The target is a DUF4442 domain-containing protein from the bacterium Mesonia; the sequence shown may be one domain of it. DUF stands for "domain of unknown function".

Target sequence: MMLTSKKINFYTFFKLPAAWWSGVRVTTLTSKTCETYVRYSWRNQNPFKSMYFAVQAMAAELSTGALILKQLEEKELKVSMLVLGMKSKYFKKAVGKIKFSCLDGDKIGHSLLELNTKKSICTCILTANGYDEEGDLVANFEFEWTFKLK

The site combined two surfaces. The target's helices offered Phe10, Phe13, Phe14, Trp20 and Trp21, a broad aromatic patch, with Lys6, Lys7 and Asn9 nearby. Its strands offered Arg25, Thr27, Tyr37, Arg39 and Lys97, a largely basic face. Thr4 and Arg43 lay in loops.

The binder was a small helical protein of 91 residues.

Starting binder sequence: DELERLLEKLLRRTDASEEVQEIFAAAIEAVKNGDTEAVKEALERYEEMPDDEDDSAQLFYFALLSYANGMADVFLDKLANNSIFKDYLKN

Folding the sequences together gives this model.
Amino acid sequence: MMLTSKKINFYTFFKLPAAWWSGVRVTTLTSKTCETYVRYSWRNQNPFKSMYFAVQAMAAELSTGALILKQLEEKELKVSMLVLGMKSKYFKKAVGKIKFSCLDGDKIGHSLLELNTKKSICTCILTANGYDEEGDLVANFEFEWTFKLK
Amino acid sequence: DELERLLEKLLRRTDASEEVQEIFAAAIEAVKNGDTEAVKEALERYEEMPDDEDDSAQLFYFALLSYANGMADVFLDKLANNSIFKDYLKN
């Protein structure tokens, strides 16, 4: 059985309720890329009529985490995975539908290869960029993930 | 019963494609008849459809998947204890 965007959204509903009920959804999931979206709404607003930064972080982080899960499934690997840290920059108020994309599938694959052959623990920095409906960059996220063989 | 009513309500609320709505209608009949193979077929057919942004369609899928795995009561309990979802379904 292949992991799909629909199955990640099922996981989000049960295991990441903060993300689901804030409106975070996965819409594209391949071996190399993952895209999430979230629509600005009354529920996820900040006091300045735009999206709360933590909701953006949840959507961005999910785009990286879901892509890792897809790679692990394809490689039949079992690892512990955890975010050690994140950096973010915000360039524009997030209103409307915001899409976050992680394009780092090859970077993840390389790190998992090193883990399986050279190390029992490794880290990998993954990038997720958020764009609004006008095509403008609203936020950039970097997540430092750690992987440990089980 | 409670699951069947929920599925019917979600089907009425969805604006997903007609093909998706036909899959869901068949799934409701399968649940009513206890036809687990028909439920699995409906799940497989929906997985092949393009992703929906419609929450009612997604929730229908979650309910049906939960039913297929013997977890319908767990799913319904999570919804019954969620005030946001209660508001979502009042219309």

Its helix 4 laid Leu59, Phe62 and Leu65 against the aromatic patch, helped by Phe75 and Leu79 of helix 5 and by Ile84 and Phe85 near the end of the chain. Acidic residues faced the basic side: Glu47 met Lys7, Asp51 met Lys6, Glu53 met Arg39 and Lys97, and Asp55 met Arg25. All structures and outcomes described here were computed by a prediction model; none was measured in an assay. Each variant was compared with the incumbent, the best design up to that point.

## Variant 1: D51F

Asp51 sat in the loop between helices 3 and 4, where it hydrogen-bonded to the target's Ser5 and formed a salt bridge with Lys6. The mutation replaced this small acid with a large aromatic. Binding of this binder to the target, given D51F, was predicted to rise, and the variant became the incumbent. Phe51 left Ser5 and Lys6 and lay instead against Arg25, Thr27 and Tyr37. The likely reason is that the large ring buried more surface there than the acid had.

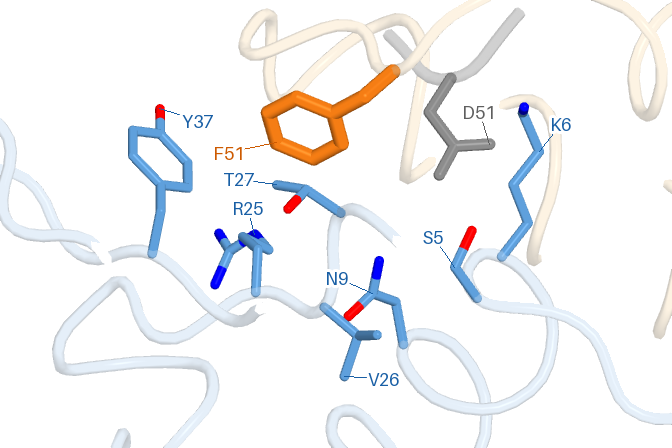
Close-up of D51F, with the old side chain gray, the new one orange and the target's residues blue, among them Arg25, Thr27 and Tyr37. Each close-up shows one of several predicted models, with close polar atoms joined by dashes; only those that persist from model to model count as bonds in the text.

## Variant 2: E47K + S66K + F75L

Glu47, on helix 3, hydrogen-bonded to Thr4, touched Lys6 and formed a salt bridge with Lys7. Ser66, on helix 4, made only slight contact with Phe10 and Phe14, while Phe75 packed against Phe13 and Phe14. The three mutations were evaluated together for their effect on binding to the target, and the predicted call was strongly unfavorable. The incumbent stayed. The model could not place this binder with confidence, so there were no new contacts to interpret. Lys47 would have put a positive charge beside two target lysines, a plausible cause, but the variant did not separate it from the other two mutations.

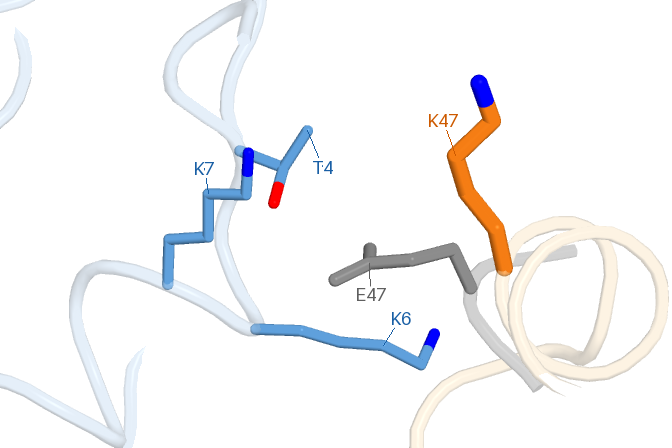
Close-up of E47K, with the target's Thr4, Lys6 and Lys7.

## Variant 3: M49E + Q58E + S66A

Met49, in the loop after helix 3, used its backbone to hydrogen-bond to Lys6. Gln58, on helix 4, hydrogen-bonded to Arg25, and Ser66 remained at the edge of Phe10 and Phe14. When the three mutations were modeled, the complex with the target was predicted to be essentially unaffected, and the incumbent stayed. Glu49 kept the backbone bond. Glu58 gained a salt bridge with Arg25 and a hydrogen bond to Trp20, while Ala66 still grazed Phe10. The contacts at 58 looked richer, yet they did not explain a level result.

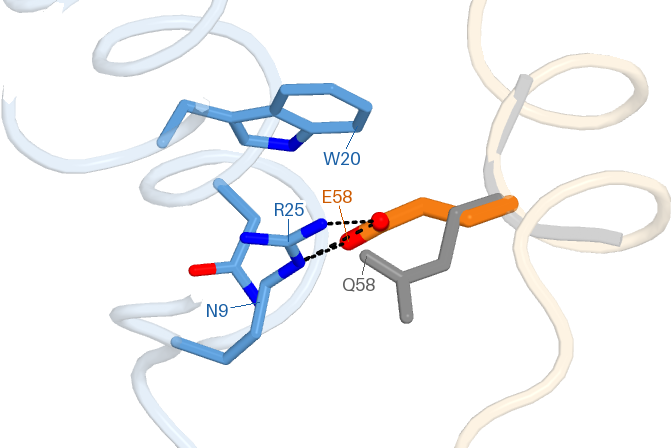
Close-up of Q58E, with the target's Asn9, Trp20 and Arg25.

## Variant 4: E53R + Q58E + F85I

Glu53, in the loop before helix 4, hydrogen-bonded to Tyr37 and formed salt bridges with Arg39 and Lys97. Gln58 still bonded to Arg25, and Phe85, near the end of the chain, packed on Phe13. Together the mutations were predicted to leave the binder a weaker one, and the incumbent stayed. Arg53 kept its packing on Tyr37 but lost both salt bridges and came close to Arg25, which carries the same charge. Glu58 made the same contacts as in variant 3, and Ile85 touched Phe13 and Trp21. The charge reversal at 53 is the likeliest cause, though F85I could have contributed.

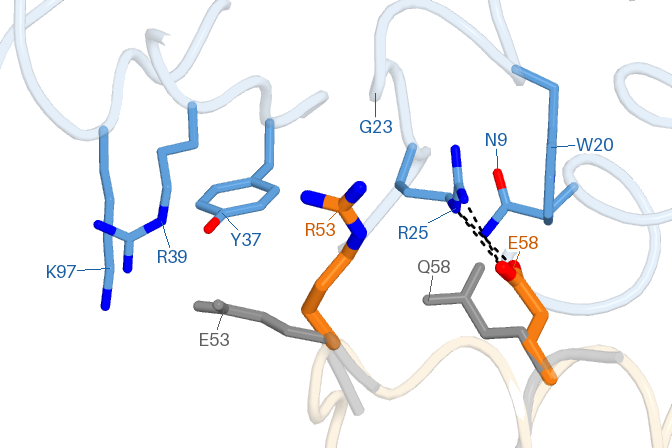
Close-up of E53R and Q58E, with target residues including Trp20, Arg25, Tyr37, Arg39 and Lys97.

## Variant 5: E53Y + D55Q + K78W

Glu53 held its contacts with Tyr37, Arg39 and Lys97. Asp55, at the start of helix 4, formed a salt bridge with Arg25. The side chain of Lys78, on helix 5, hydrogen-bonded to the backbone of Phe14 and lay against its ring. Binding to the target under the three mutations was predicted to be severely impaired, and the incumbent stayed. Again the model settled on no reliable placement. Two acids facing a basic surface had been removed at once, which may be why, but the change at 78 could not be ruled out.

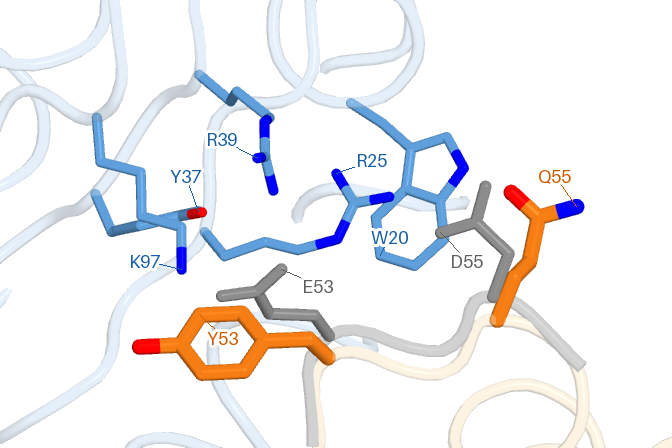
Close-up of E53Y and D55Q, with target residues including Arg25, Tyr37, Arg39 and Lys97.

## Variant 6: S83P

Ser83 sat in the loop after helix 5 and had no steady contact with the target. Binding of this binder to the target, given S83P, was predicted to stay level, and the incumbent was kept. Pro83 made no steady contact either, which fits the result.

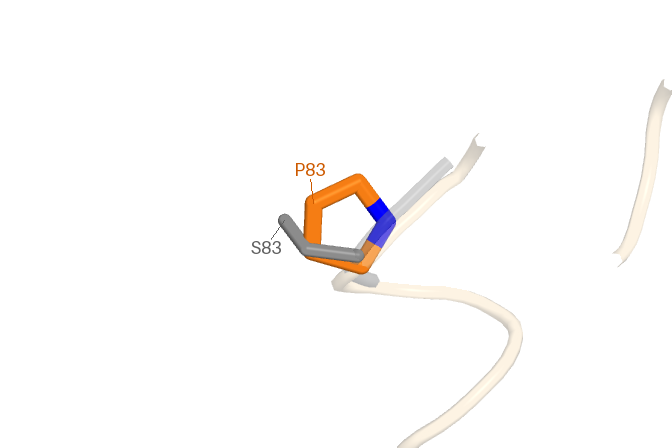
Close-up of S83P; no target residue is close enough to be drawn.

## Variant 7: F51K

This variant returned to position 51, where the incumbent's Phe51 packed on Arg25, Thr27 and Tyr37. F51K was evaluated alone for its effect on binding to the target, and the predicted call was strongly unfavorable, so the incumbent stayed. Lys51 kept only Thr27. Elsewhere, Glu47 lost its packing on Thr4 and Glu53 its salt bridge with Arg39. A positive charge in place of an aromatic ring, close to Arg25, probably accounts for the loss.

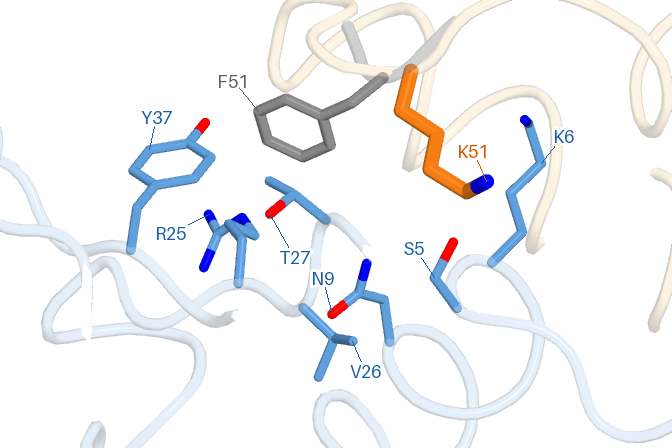
Close-up of F51K, with target residues including Arg25, Thr27 and Tyr37.

## Variant 8: L6I + A27G + L59F

Leu6 on helix 1 and Ala27 on helix 2 had no steady contact with the target. Leu59, on helix 4, packed on Phe13 and Trp20. When these mutations were modeled, the complex with the target was predicted to be about as stable as before, and the incumbent stayed. Phe59 kept both partners and added Trp21; Ile6 and Gly27 still touched nothing. Leu59 already filled its place with a nonpolar side chain, so a larger one may have had little to add.

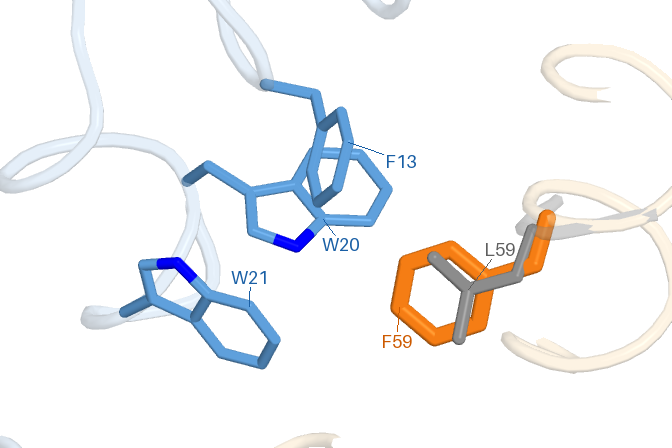
Close-up of L59F, with the target's Phe13, Trp20 and Trp21.

## Variant 9: F62M + L65I + F75I

All three residues faced the aromatic patch: Phe62 packed on Asn9, Phe10, Phe13 and Trp20, Leu65 on Phe10, and Phe75 on Phe13 and Phe14. The triple mutation was predicted to leave the binder a far weaker one, and the incumbent stayed. Met62 lost Asn9, while Ile65 and Ile75 kept their partners; Glu47 also lost its packing on Thr4. The contact list changed little for so large a drop. Losing two aromatic rings from an aromatic patch is a reasonable suspicion, but the mutations were not tested apart.

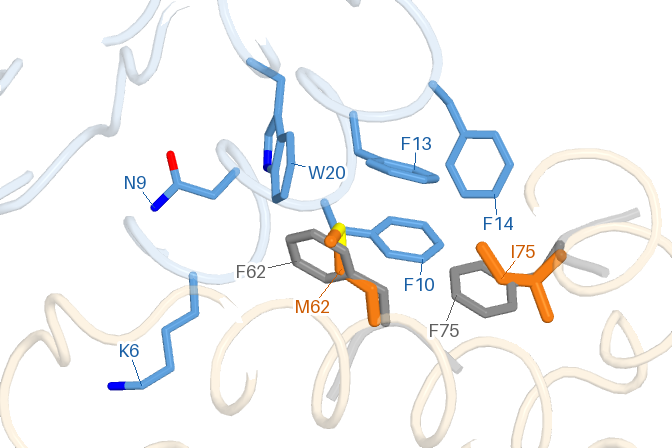
Close-up of F62M and F75I, with target residues including Asn9, Phe10, Phe13, Phe14 and Trp20.

## Variant 10: D52E + S66A + V74E

Asp52, in the loop before helix 4, had no steady contact. Ser66 grazed Phe10 and Phe14, and Val74, on helix 5, grazed Phe14. Binding to the target under these mutations was predicted to be preserved, with no real change, and the incumbent stayed. Glu52 remained free of the target, Ala66 still brushed Phe10, and Glu74 still brushed Phe14. Glu47 gained a backbone hydrogen bond to Lys6. Residues with so little contact probably had little to lose.

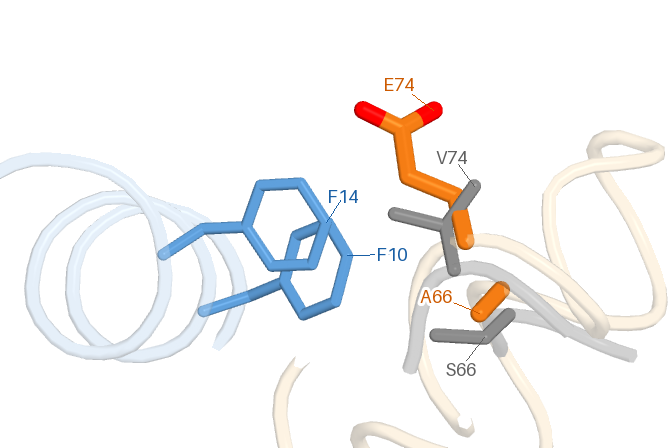
Close-up of S66A and V74E, with the target's Phe10 and Phe14.

## Variant 11: L79V

Leu79, on helix 5, packed on Phe13. Binding of this binder to the target, given L79V, was predicted to stay about level, and the incumbent was kept. The shorter Val79 no longer held a steady contact with the target. That contact was apparently dispensable in this design.

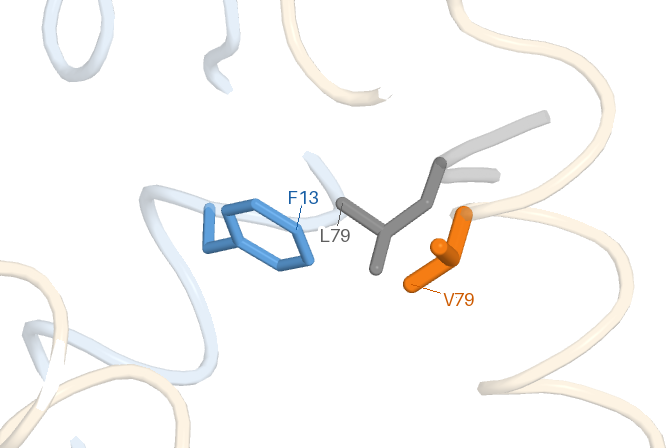
Close-up of L79V, with the target's Phe13.

## Variant 12: E53D + Q58E + I84V

Glu53 still bonded to Tyr37, Arg39 and Lys97, Gln58 to Arg25, and Ile84, near the end of the chain, packed on Trp21. The three mutations were evaluated together for their effect on binding to the target, and the predicted call was favorable; this variant became the incumbent. Asp53 kept Tyr37 and Arg39 but gave up Lys97. Glu58 added its salt bridge with Arg25 and hydrogen bond to Trp20, and Val84 stayed on Trp21. The added negative charge beside Arg25 may have helped, but Q58E had also appeared in a level variant, so the gain cannot be assigned to it.

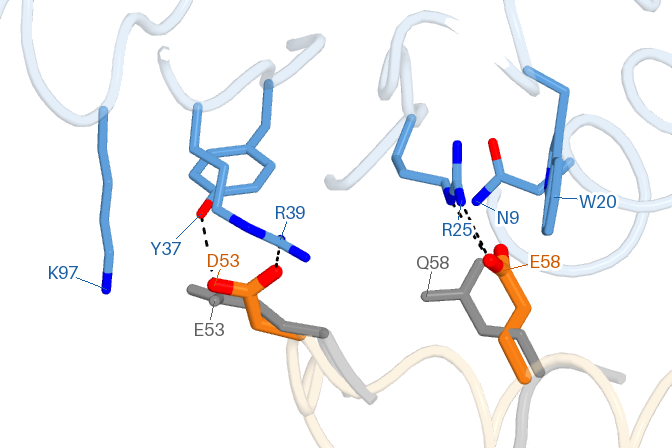
Close-up of E53D and Q58E, with target residues including Trp20, Arg25, Tyr37 and Arg39.

## Variant 13: E8D

Glu8, on helix 1, had no steady contact with the target. When E8D was modeled, the complex with the target was predicted to be practically unaffected, and the incumbent stayed. Asp8 kept the same charge and also touched nothing, in line with the outcome.

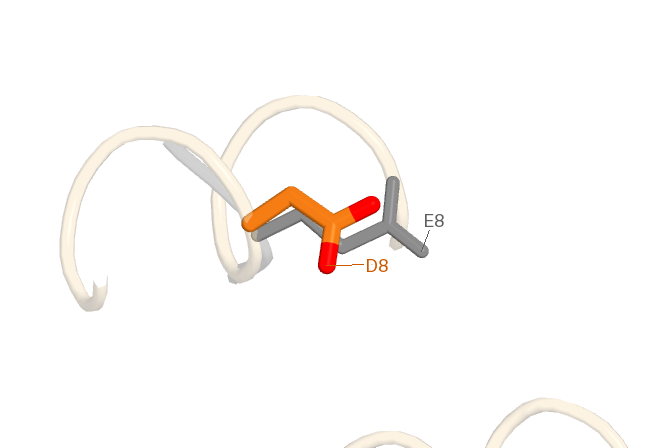
Close-up of E8D; no target residue is close enough to be drawn.

## Variant 14: N69L + V74E + L89K

Asn69, at the end of helix 4, and Leu89, on helix 6, had no steady contact, while Val74 only grazed Phe14. Together the mutations were predicted to leave the binder a stronger one, and this variant became the incumbent. Leu69 now packed on Phe10 and Glu74 on Phe14, while Lys89 stayed clear of the target. Met71 also reached Phe14, and Leu79 reached Trp21. Swapping a polar side chain for a nonpolar one beside Phe10 is a likely contributor, though N69L was never tested alone.

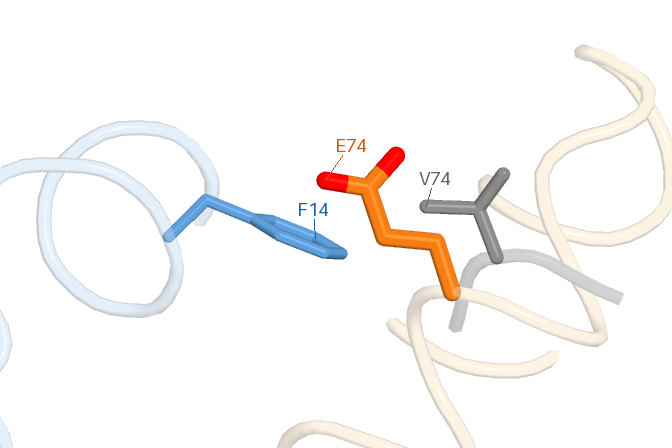
Close-up of V74E, with the target's Phe14.

## Variant 15: M49E

Met49 still met Lys6 through its backbone. Binding to the target under M49E alone was predicted to be preserved, about equal to the incumbent, which stayed. Glu49 made the same backbone bond, and Leu79 lost its packing on Trp21. Since the bond at 49 came from the backbone, the side chain probably mattered little.

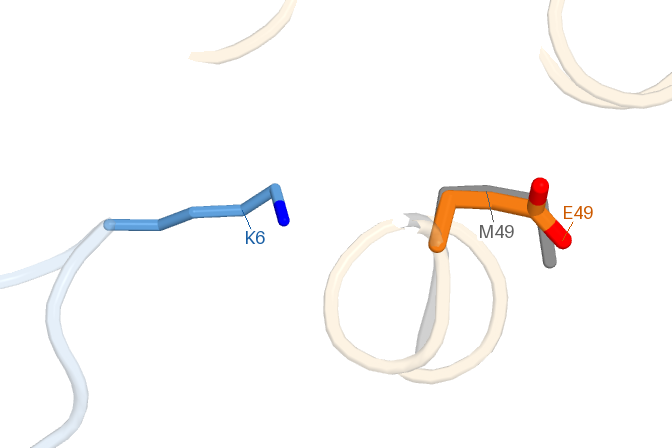
Close-up of M49E, with the target's Lys6.

## The final design and its lessons

The best design was the one from variant 14, which carried D51F + E53D + Q58E + N69L + V74E + I84V + L89K. It was predicted to bind far better than the starting binder.

Final binder sequence: DELERLLEKLLRRTDASEEVQEIFAAAIEAVKNGDTEAVKEALERYEEMPFDDDDSAELFYFALLSYALGMADEFLDKLANNSVFKDYKKN

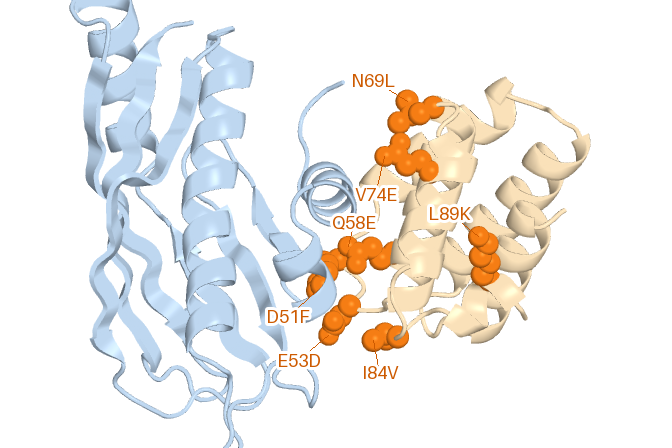
The whole final complex, target pale blue and binder pale orange, with the side chains that differ from the start shown as orange spheres.

The predictions favor a binder that answers the target's two surfaces differently. Against Phe10, Phe13, Phe14, Trp20 and Trp21, they favor nonpolar side chains at 59, 62, 65 and 75, with aromatics at 62 and 75; replacing those two rings accompanied large predicted losses, though always alongside other mutations. Leucine at 69 came with a gain, also in company. Positions 59 and 79 tolerated a change of nonpolar side chain.

Against Lys7, Arg25 and Arg39, the predictions favor acids at 47, 53, 55 and 58. Aspartate at 53 was part of an improved variant, whereas arginine or tyrosine there was part of weaker ones. Position 51 is the instructive exception: although it lies near basic residues, phenylalanine was predicted to beat aspartate, and lysine was far worse than phenylalanine, each tested alone.

The main thing to avoid is positive charge facing the basic side, most clearly at 51 and probably at 47 and 53. Positions without steady contact, such as 8 and 83, offered little to gain from the changes tried.